# A minibinder against a Microbacteriaceae acyl-CoA thioesterase

The starting design is a 90-residue helical minibinder that rests its first and fourth helices against the strands and loops of an acyl-CoA thioesterase from Microbacteriaceae. Every structure and outcome here is computed, with no affinity measurement behind it.

Target: MARAHVEIELRWGDQDAYGHINNVAFARYLEEARVRLFWLGTAREQTGLEGYFRSDDPAGPKMLVAAQHIEFLRVLEYSEHPITIAMWIGKLGGSSIEVHYEVIDGSTTAENGEARVVARAITTVVIVNGETMQPQRLDSEGRKIAKQWSDDPLKLGR

Starting design: SKSPVSYPTMLLFHQRMVDLFDEAAKKGKPLTRKDMEDLVKDFFKDDKEAYDIVYDIFFGLAGGKEFDPSTDEDKFWDLLSAVFSEVLSQ

A model of the two together, with the target as the first chain:
């Protein structure tokens, strides 16, 4: 499949005053997924991008988050069951990657047995030269690896 | 007074300009000044110095009225890099 998955444990302290997982915590879950899959290589699935972005070359390509859009579809309550984040590249630009996510509550299933998606998001990542901090072209190596993890883009609301 | 354009704003501007160039390439059409104008205004309408820098670089002596995606990719990228540097250094 073109979509990667990572399980993330919820923290008790992530709850708001209403007993729901705080909206701010979702940004942290998205970052953790991105770090595990694209940087540290600590997720179960190995994307290949972790090697590309962890270059020892100080001028090597670096990821910078330029924008993020999150839609909250359902309330997420605390559970000892981890959430699953499905993550993929929805758009591959000349110097950018749009990372698309579905945040899935694994503690329950929808009535039809399908995954219970509680949030969707898009993170715009710009590739920069690590030395100049200017945007640079995603080269053929990075583009080839990224295409393996590409899938249809989300259509988020306005 | 002058309000410096931020680094994150320039990252987004750069990304959006590359998207426009890539869209023109997919359509087999040149990227024109009119195609770019709305984007430049969206980012810089309230910063005349930045606006003038962007227009001078893209449409002055070094640039032109349009970019042919089949021949001008390196030129477009070079000018966009110059814009990035000049706006951030003002």
């Amino acid at each position: 499949m073109a979509r990667a998955h990572v399980e993330i444990e919820l923290r008790w302290g992530d709850q708001d005053a209403y007993g729901h997982i705080n909206n701010v915590a979702f940004a942290r879950y998205l970052e953790e997924a991105r770090v595990r899959l694209f940087w540290l290589g600590t997720a179960r699935e190995q994307t290949g991008l972790e090697g590309y972005f962890r270059s020892d070359d100080p001028a090597g390509p670096k990821m910078l988050v330029a924008a993020q859009h999150i839609e909250f579809l359902r309330v997420l309550e605390y559970s000892e069951h981890p959430i699953t984040i499905a993550m993929w590249i929805g758009k591959l630009g000349g110097s950018s990657i749009e990372v698309h996510y579905e945040v899935i509550d694994g503690s329950t299933t929808a009535e039809n047995g399908e995954a219970r998606v509680v949030a969707r998001a898009i993170t715009t990542v710009v590739i920069v030269n690590g030395e100049t901090m200017q945007p640079q072209r995603l080269d053929s190596e990075g583009r080839k690896i990224a295409k393996q993890w590409s899938d249809d883009p989300l259509k988020l609301g306005r | 007074s002058k309000s410096p354009v931020s680094y994150p704003t320039m990252l987004l501007f750069h990304q959006r300009m590359v998207d426009l160039f890539d869209e023109a390439a997919k359509k087999g059409k040149p990227l024109t000044r009119k195609d770019m104008e709305d984007l430049v205004k969206d980012f810089f309408k309230d910063d005349k110095e930045a606006y003038d820098i962007v227009y001078d670089i893209f449409f002055g002596l070094a640039g032109g009225k349009e970019f042919d995606p089949s021949t001008d990719e390196d030129k477009f990228w070079d000018l966009l890099s110059a814009v990035f540097s000049e706006v951030l250094s003002q």

On binder helix 1, Tyr7, Leu11 and Leu12 cover a largely nonpolar target patch of Leu64, Ala66, Val126, Met133 and Pro135, while Asp19 pairs with the target's Lys91. On helix 4, Trp77 and Phe84 lie along the target loop from Gln134 to Arg137, and Asp74 pairs with Arg137.

Substitutions always refer to the binder. Each mutant is made from, and compared with, the best design so far, called the current lead.

## D22N

What does D22N do in helix 1? It is predicted to bind far worse and is dropped. Asp22 only grazes the target's Gly93 and Gly94, yet the mutant cannot be placed reliably on the target. So light a contact does not explain the loss.

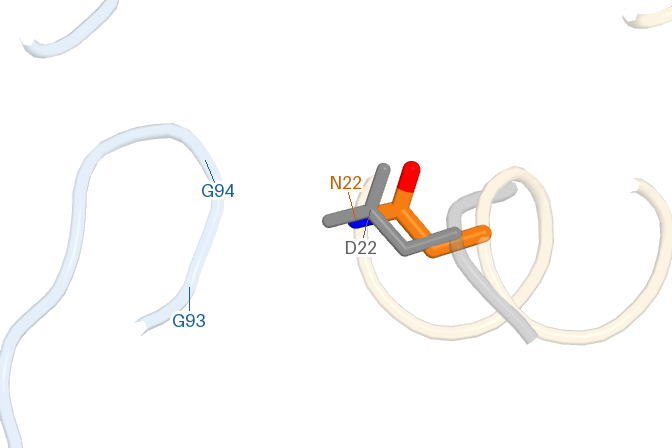
D22N near target Gly93 and Gly94, with the old side chain gray, the new one orange and target residues blue. The close-ups each come from a single predicted structure, whose polar contacts are dashed; a bond that most other predictions lack is treated as absent in the text.

## F84R

How does F84R fare in helix 4? It is expected to reduce affinity sharply, so the starting design stays. Phe84 lies against the target's Gln134 and Pro135, whereas the arginine mutant finds no convincing binding mode. A charged group is probably a poor partner for the nonpolar proline ring.

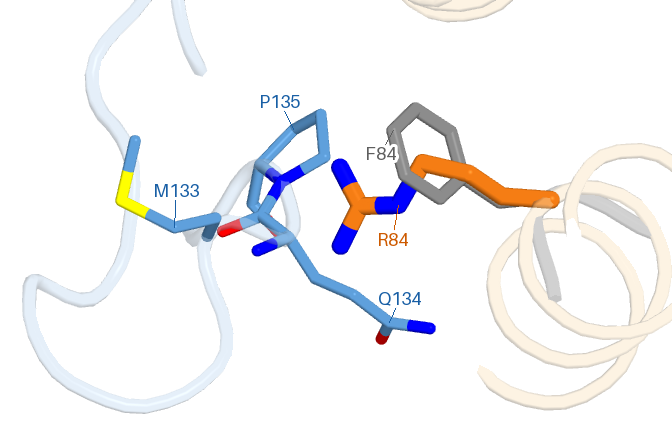
F84R, overlaid on the earlier design's pose, with target Met133, Gln134 and Pro135.

## P8N+I53A

What follows from P8N+I53A? The modelled interface improves, and this mutant becomes the current lead. Pro8 in helix 1 had no steady contact, while Asn8 brushes the target's Val65. Position 53, in helix 3, makes no lasting contact either way. Binder Leu12 gains target Ala67, and binder Gln15 leaves target Thr124. Neither substitution can be credited separately.

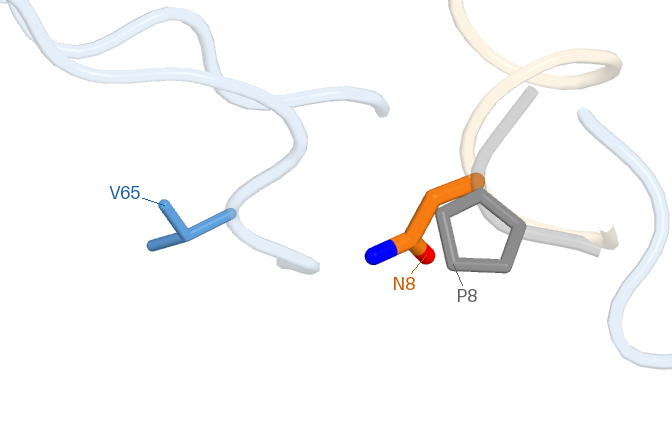
P8N beside target Val65.

## Y7W+E73G

And Y7W+E73G? This pair is predicted to weaken binding greatly and is discarded. Tyr7 touches the target's Leu64 and Met133 and hydrogen-bonds to the Met133 backbone, while Glu73 in helix 4 forms a salt bridge with target Arg137. The mutant has no trustworthy placement. Tryptophan is bulkier and lacks tyrosine's hydroxyl, and glycine removes a charge and can loosen a helix, so either could contribute.

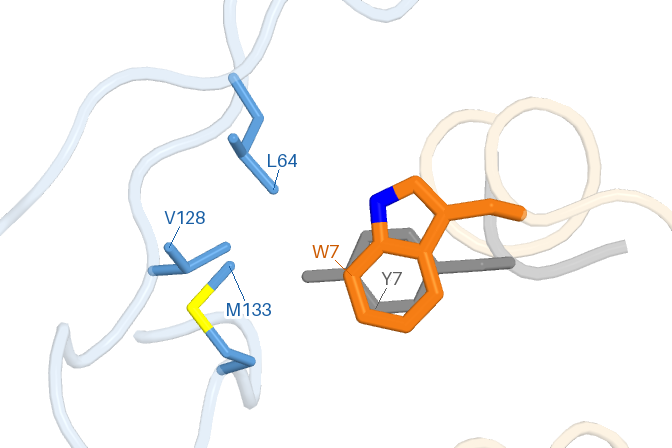
Y7W among target Leu64, Val128 and Met133.

## L12P+S81A

What comes of L12P+S81A? The modelled interface deteriorates, and the current lead stands. Pro12 loses leucine's hold on the target's Ala66 and Ala67. In helix 4, Ala81 makes a backbone hydrogen bond to target Gln134, which serine only skimmed, but binder Leu11, Val18 and Trp77 all shed contacts. Proline disturbing helix 1 is a plausible cause, though it is not tested alone.

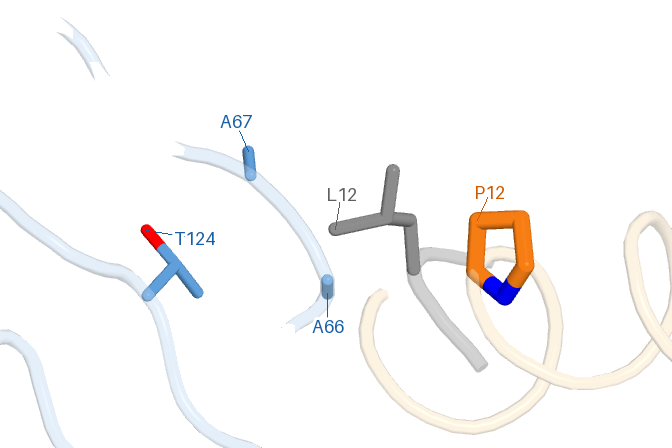
L12P near target Ala66, Ala67 and Thr124.

## Q15V

How does Q15V compare? It is predicted to bind better and takes over as the current lead, keeping Asn8 and Ala53. Both glutamine and valine contact the target's Ser96 from helix 1. Binder Asn8 now hydrogen-bonds to the target's Ala66 backbone, while binder Leu12 and Val18 release target Ala67 and Gly94, respectively. The compact, nonpolar valine may let the helix settle more comfortably.

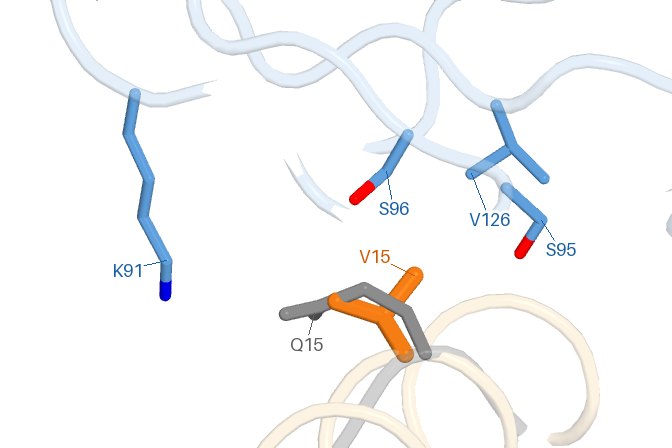
Q15V with target Lys91, Ser95, Ser96 and Val126.

## L11F

What happens with L11F? The mutant is inferior by the score and is set aside. Phe11 keeps leucine's contacts with the target's Val126 and Pro135 and adds Leu64 and Val128. However, binder Tyr7 loses its packing against Leu64 and Met133, along with its hydrogen bond. The larger ring seems to gain ground at its neighbor's expense.

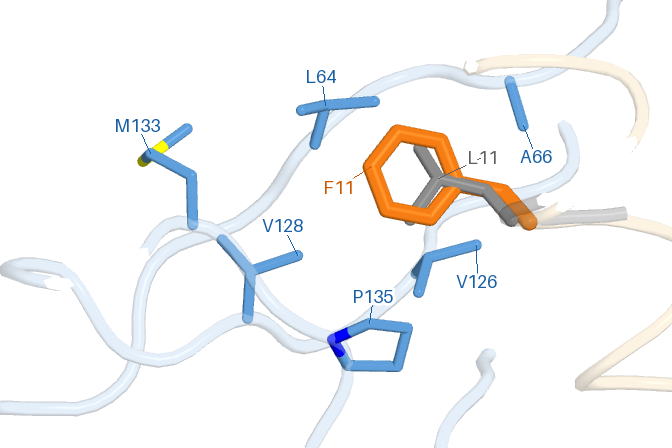
L11F amid target Leu64, Ala66, Val126, Val128, Met133 and Pro135.

## L11A

What about L11A at the same site? Predicted binding is about the same, and Leu11 stays. Alanine keeps the target's Val126 but not Pro135, while binder Val15 reaches Val126 and binder Val18 regains Gly94. Binder Asp19 trades its salt bridge for a hydrogen bond to the Gly94 backbone, and Asn8 loses its hydrogen bond. These shifts apparently balance out.

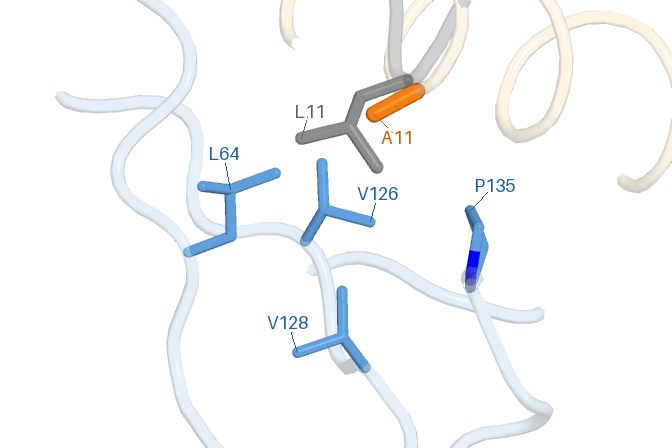
L11A facing target Leu64, Val126, Val128 and Pro135.

## E73L

What is the effect of E73L? Expected affinity hardly moves, so the current lead is kept. The salt bridge to the target's Arg137 gives way to a glancing contact, and binder Ser81 gains a hydrogen bond to target Gln134. This bridge looks dispensable, perhaps because binder Asp74 also pairs with Arg137. That casts more suspicion on Y7W in the earlier pair, although leucine is no stand-in for glycine.

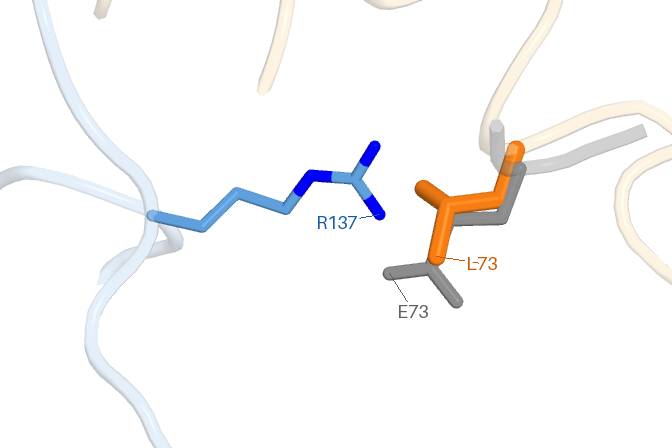
E73L next to target Arg137.

## S81G

Does S81G alter the picture? The modelled interface is comparable, and the substitution is not kept. Gly81 replaces serine's faint contact with a backbone hydrogen bond to the target's Gln134, and binder Val15 picks up target Val126. The serine side chain appears to contribute little.

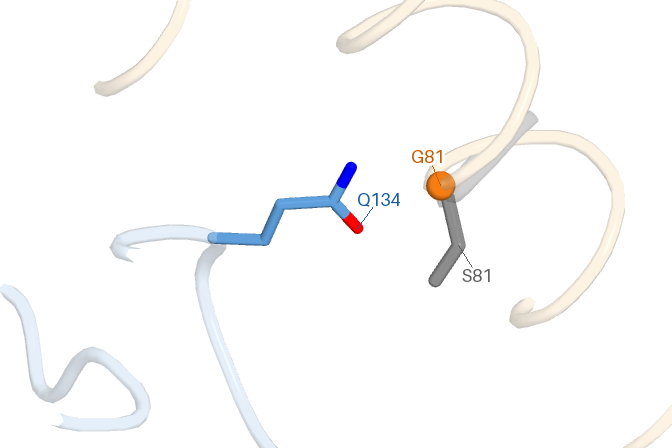
S81G beside target Gln134.

## F84I

Where does F84I land? It is level with the current lead by the score, so Phe84 remains. Isoleucine covers the same target residues, Gln134 and Pro135, and binder Ser81 adds a backbone hydrogen bond to Gln134. Given the arginine result, nonpolar character seems to matter more here than an aromatic ring.

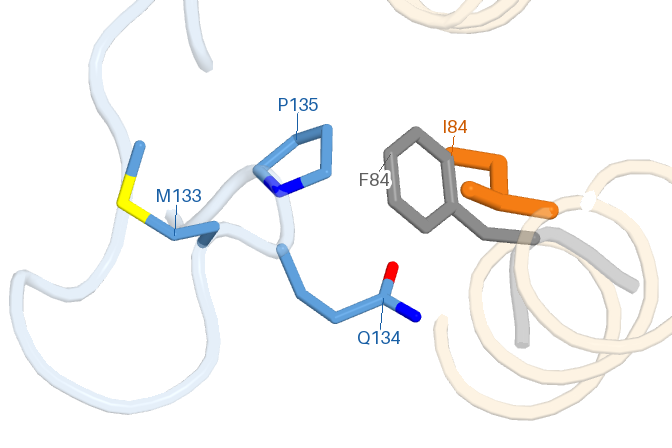
F84I with target Met133, Gln134 and Pro135.

## H14F+F84M

What does H14F+F84M bring? It is predicted to bind about as well and is not adopted. In helix 1, Phe14 gives up histidine's hydrogen bond to the target's Ser95 but stays against Pro135. Met84 preserves contact with Gln134 and Pro135. Binder Val15 adds target Val126, and binder Ser81 hydrogen-bonds to Gln134. Nonpolar cover over the proline may be sufficient.

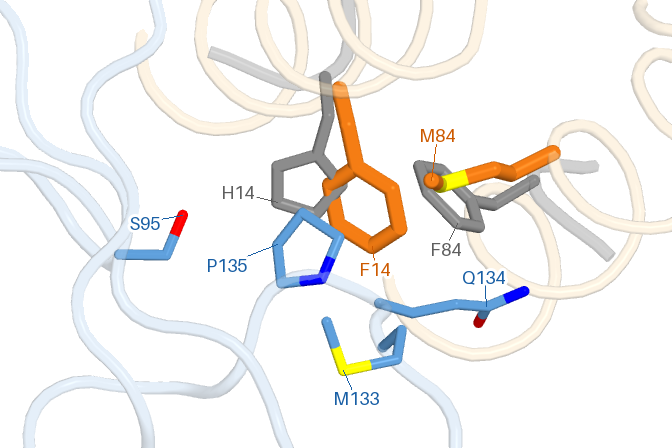
F84M and H14F around target Ser95, Met133, Gln134 and Pro135.

## H14F+V87I

How does H14F+V87I perform? Predicted affinity is essentially unchanged, as is the current lead. Phe14 again keeps the target's Pro135 and loses Ser95, while binder Val15 gains Val126. Neither valine nor isoleucine at position 87, in helix 4, engages the target steadily. Both pairs suggest that the His14 hydrogen bond is optional.

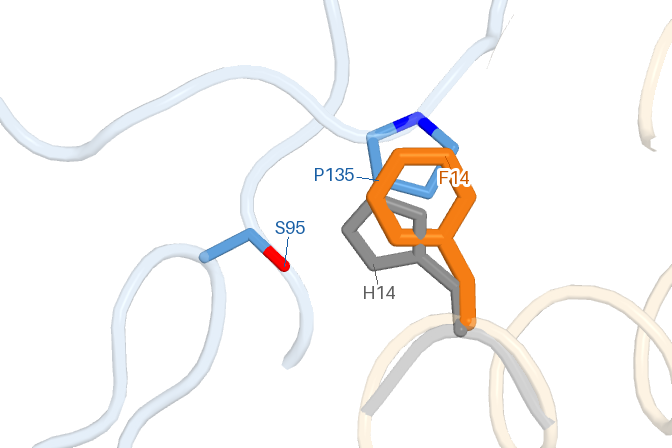
H14F near target Ser95 and Pro135.

## L12F

What does L12F change? It is expected to reduce affinity, so Leu12 is retained. Phenylalanine touches the target's Ala67 as well as Ala66, and binder Ser81 gains a hydrogen bond to target Gln134. These added contacts do not explain the decline, though a rigid ring may fit this strand less well than leucine.

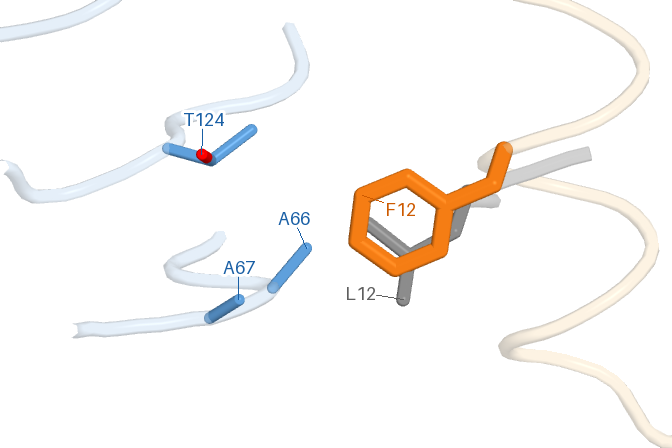
L12F with target Ala66, Ala67 and Thr124.

## D22S+S81N

What results from D22S+S81N? The modelled interface holds roughly steady, and the pair is not carried forward. Ser22 loses aspartate's light touch on the target's Gly94, Asn81 sits more fully against target Gln134, and binder Asn8 loses its hydrogen bond. A negative charge at position 22 is thus not essential in this setting, which leaves the D22N result unexplained.

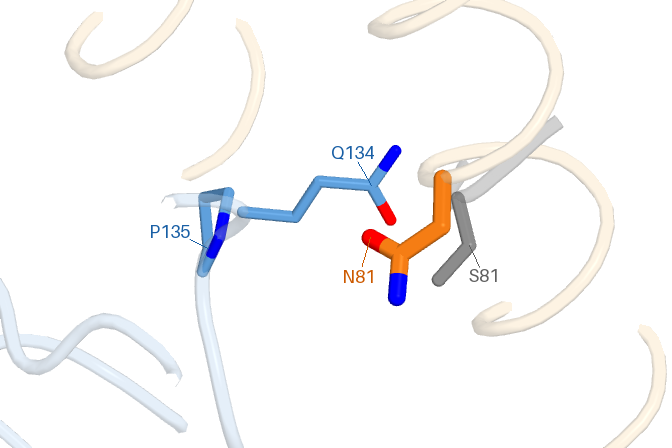
S81N beside target Gln134 and Pro135.

## L11K

How does L11K turn out? It is predicted to weaken binding and is rejected. Lysine keeps the target's Val126 but loses Pro135, while binder Val18 regains target Gly94. Alanine loses Pro135 too without an overall penalty, so the likelier problem is a charge in nonpolar surroundings.

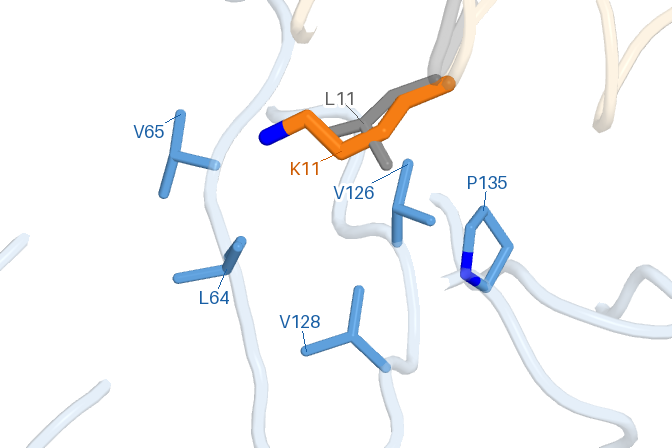
L11K among target Leu64, Val65, Val126, Val128 and Pro135.

## The resulting design

The best design carries P8N+Q15V+I53A. It is predicted to bind far better than the starting design, and its interface is modelled with confidence.

Final design: SKSPVSYNTMLLFHVRMVDLFDEAAKKGKPLTRKDMEDLVKDFFKDDKEAYDAVYDIFFGLAGGKEFDPSTDEDKFWDLLSAVFSEVLSQ

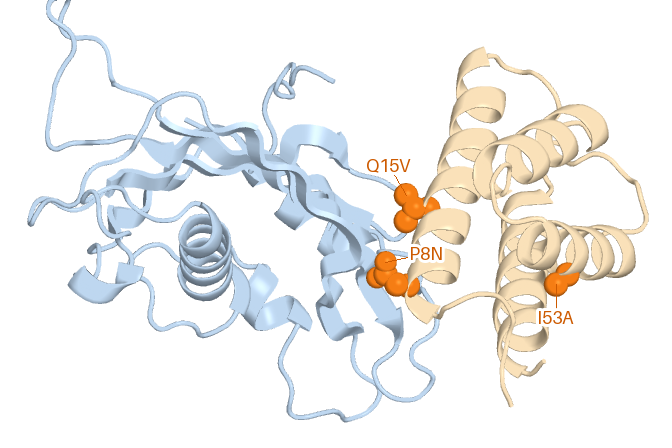
The final complex, with the target pale blue, the binder pale orange and side chains that differ from the start as orange spheres.

## What this target wants from a binder

On helix 1, the predictions favor Tyr7 against the target's Leu64 and Met133, leucine or alanine at position 11 over Val126, Leu12 on Ala66, and valine rather than glutamine at position 15 beside Ser96. Asn8 can hydrogen-bond to the Ala66 backbone, though its benefit is never separated from that of Ala53. Position 14 accepts histidine or phenylalanine against target Pro135.

On helix 4, they favor a nonpolar residue at position 84, whether phenylalanine, isoleucine or methionine, over the target's Gln134 and Pro135. Binder Trp77 and the salt bridges from Asp19 to target Lys91 and from Asp74 to target Arg137 complete the modelled interface, but these positions are never substituted. Positions 73 and 81 allow some latitude.

The predictions disfavor positive charge at binder positions 11 and 84, phenylalanine at 11 or 12, and asparagine at 22. Proline at 12 and tryptophan at 7 are also suspect, though each appears only in a pair. Extra contacts alone do not ensure better predicted binding, and the nonpolar patch seems best served by uncharged side chains that leave room for their neighbors.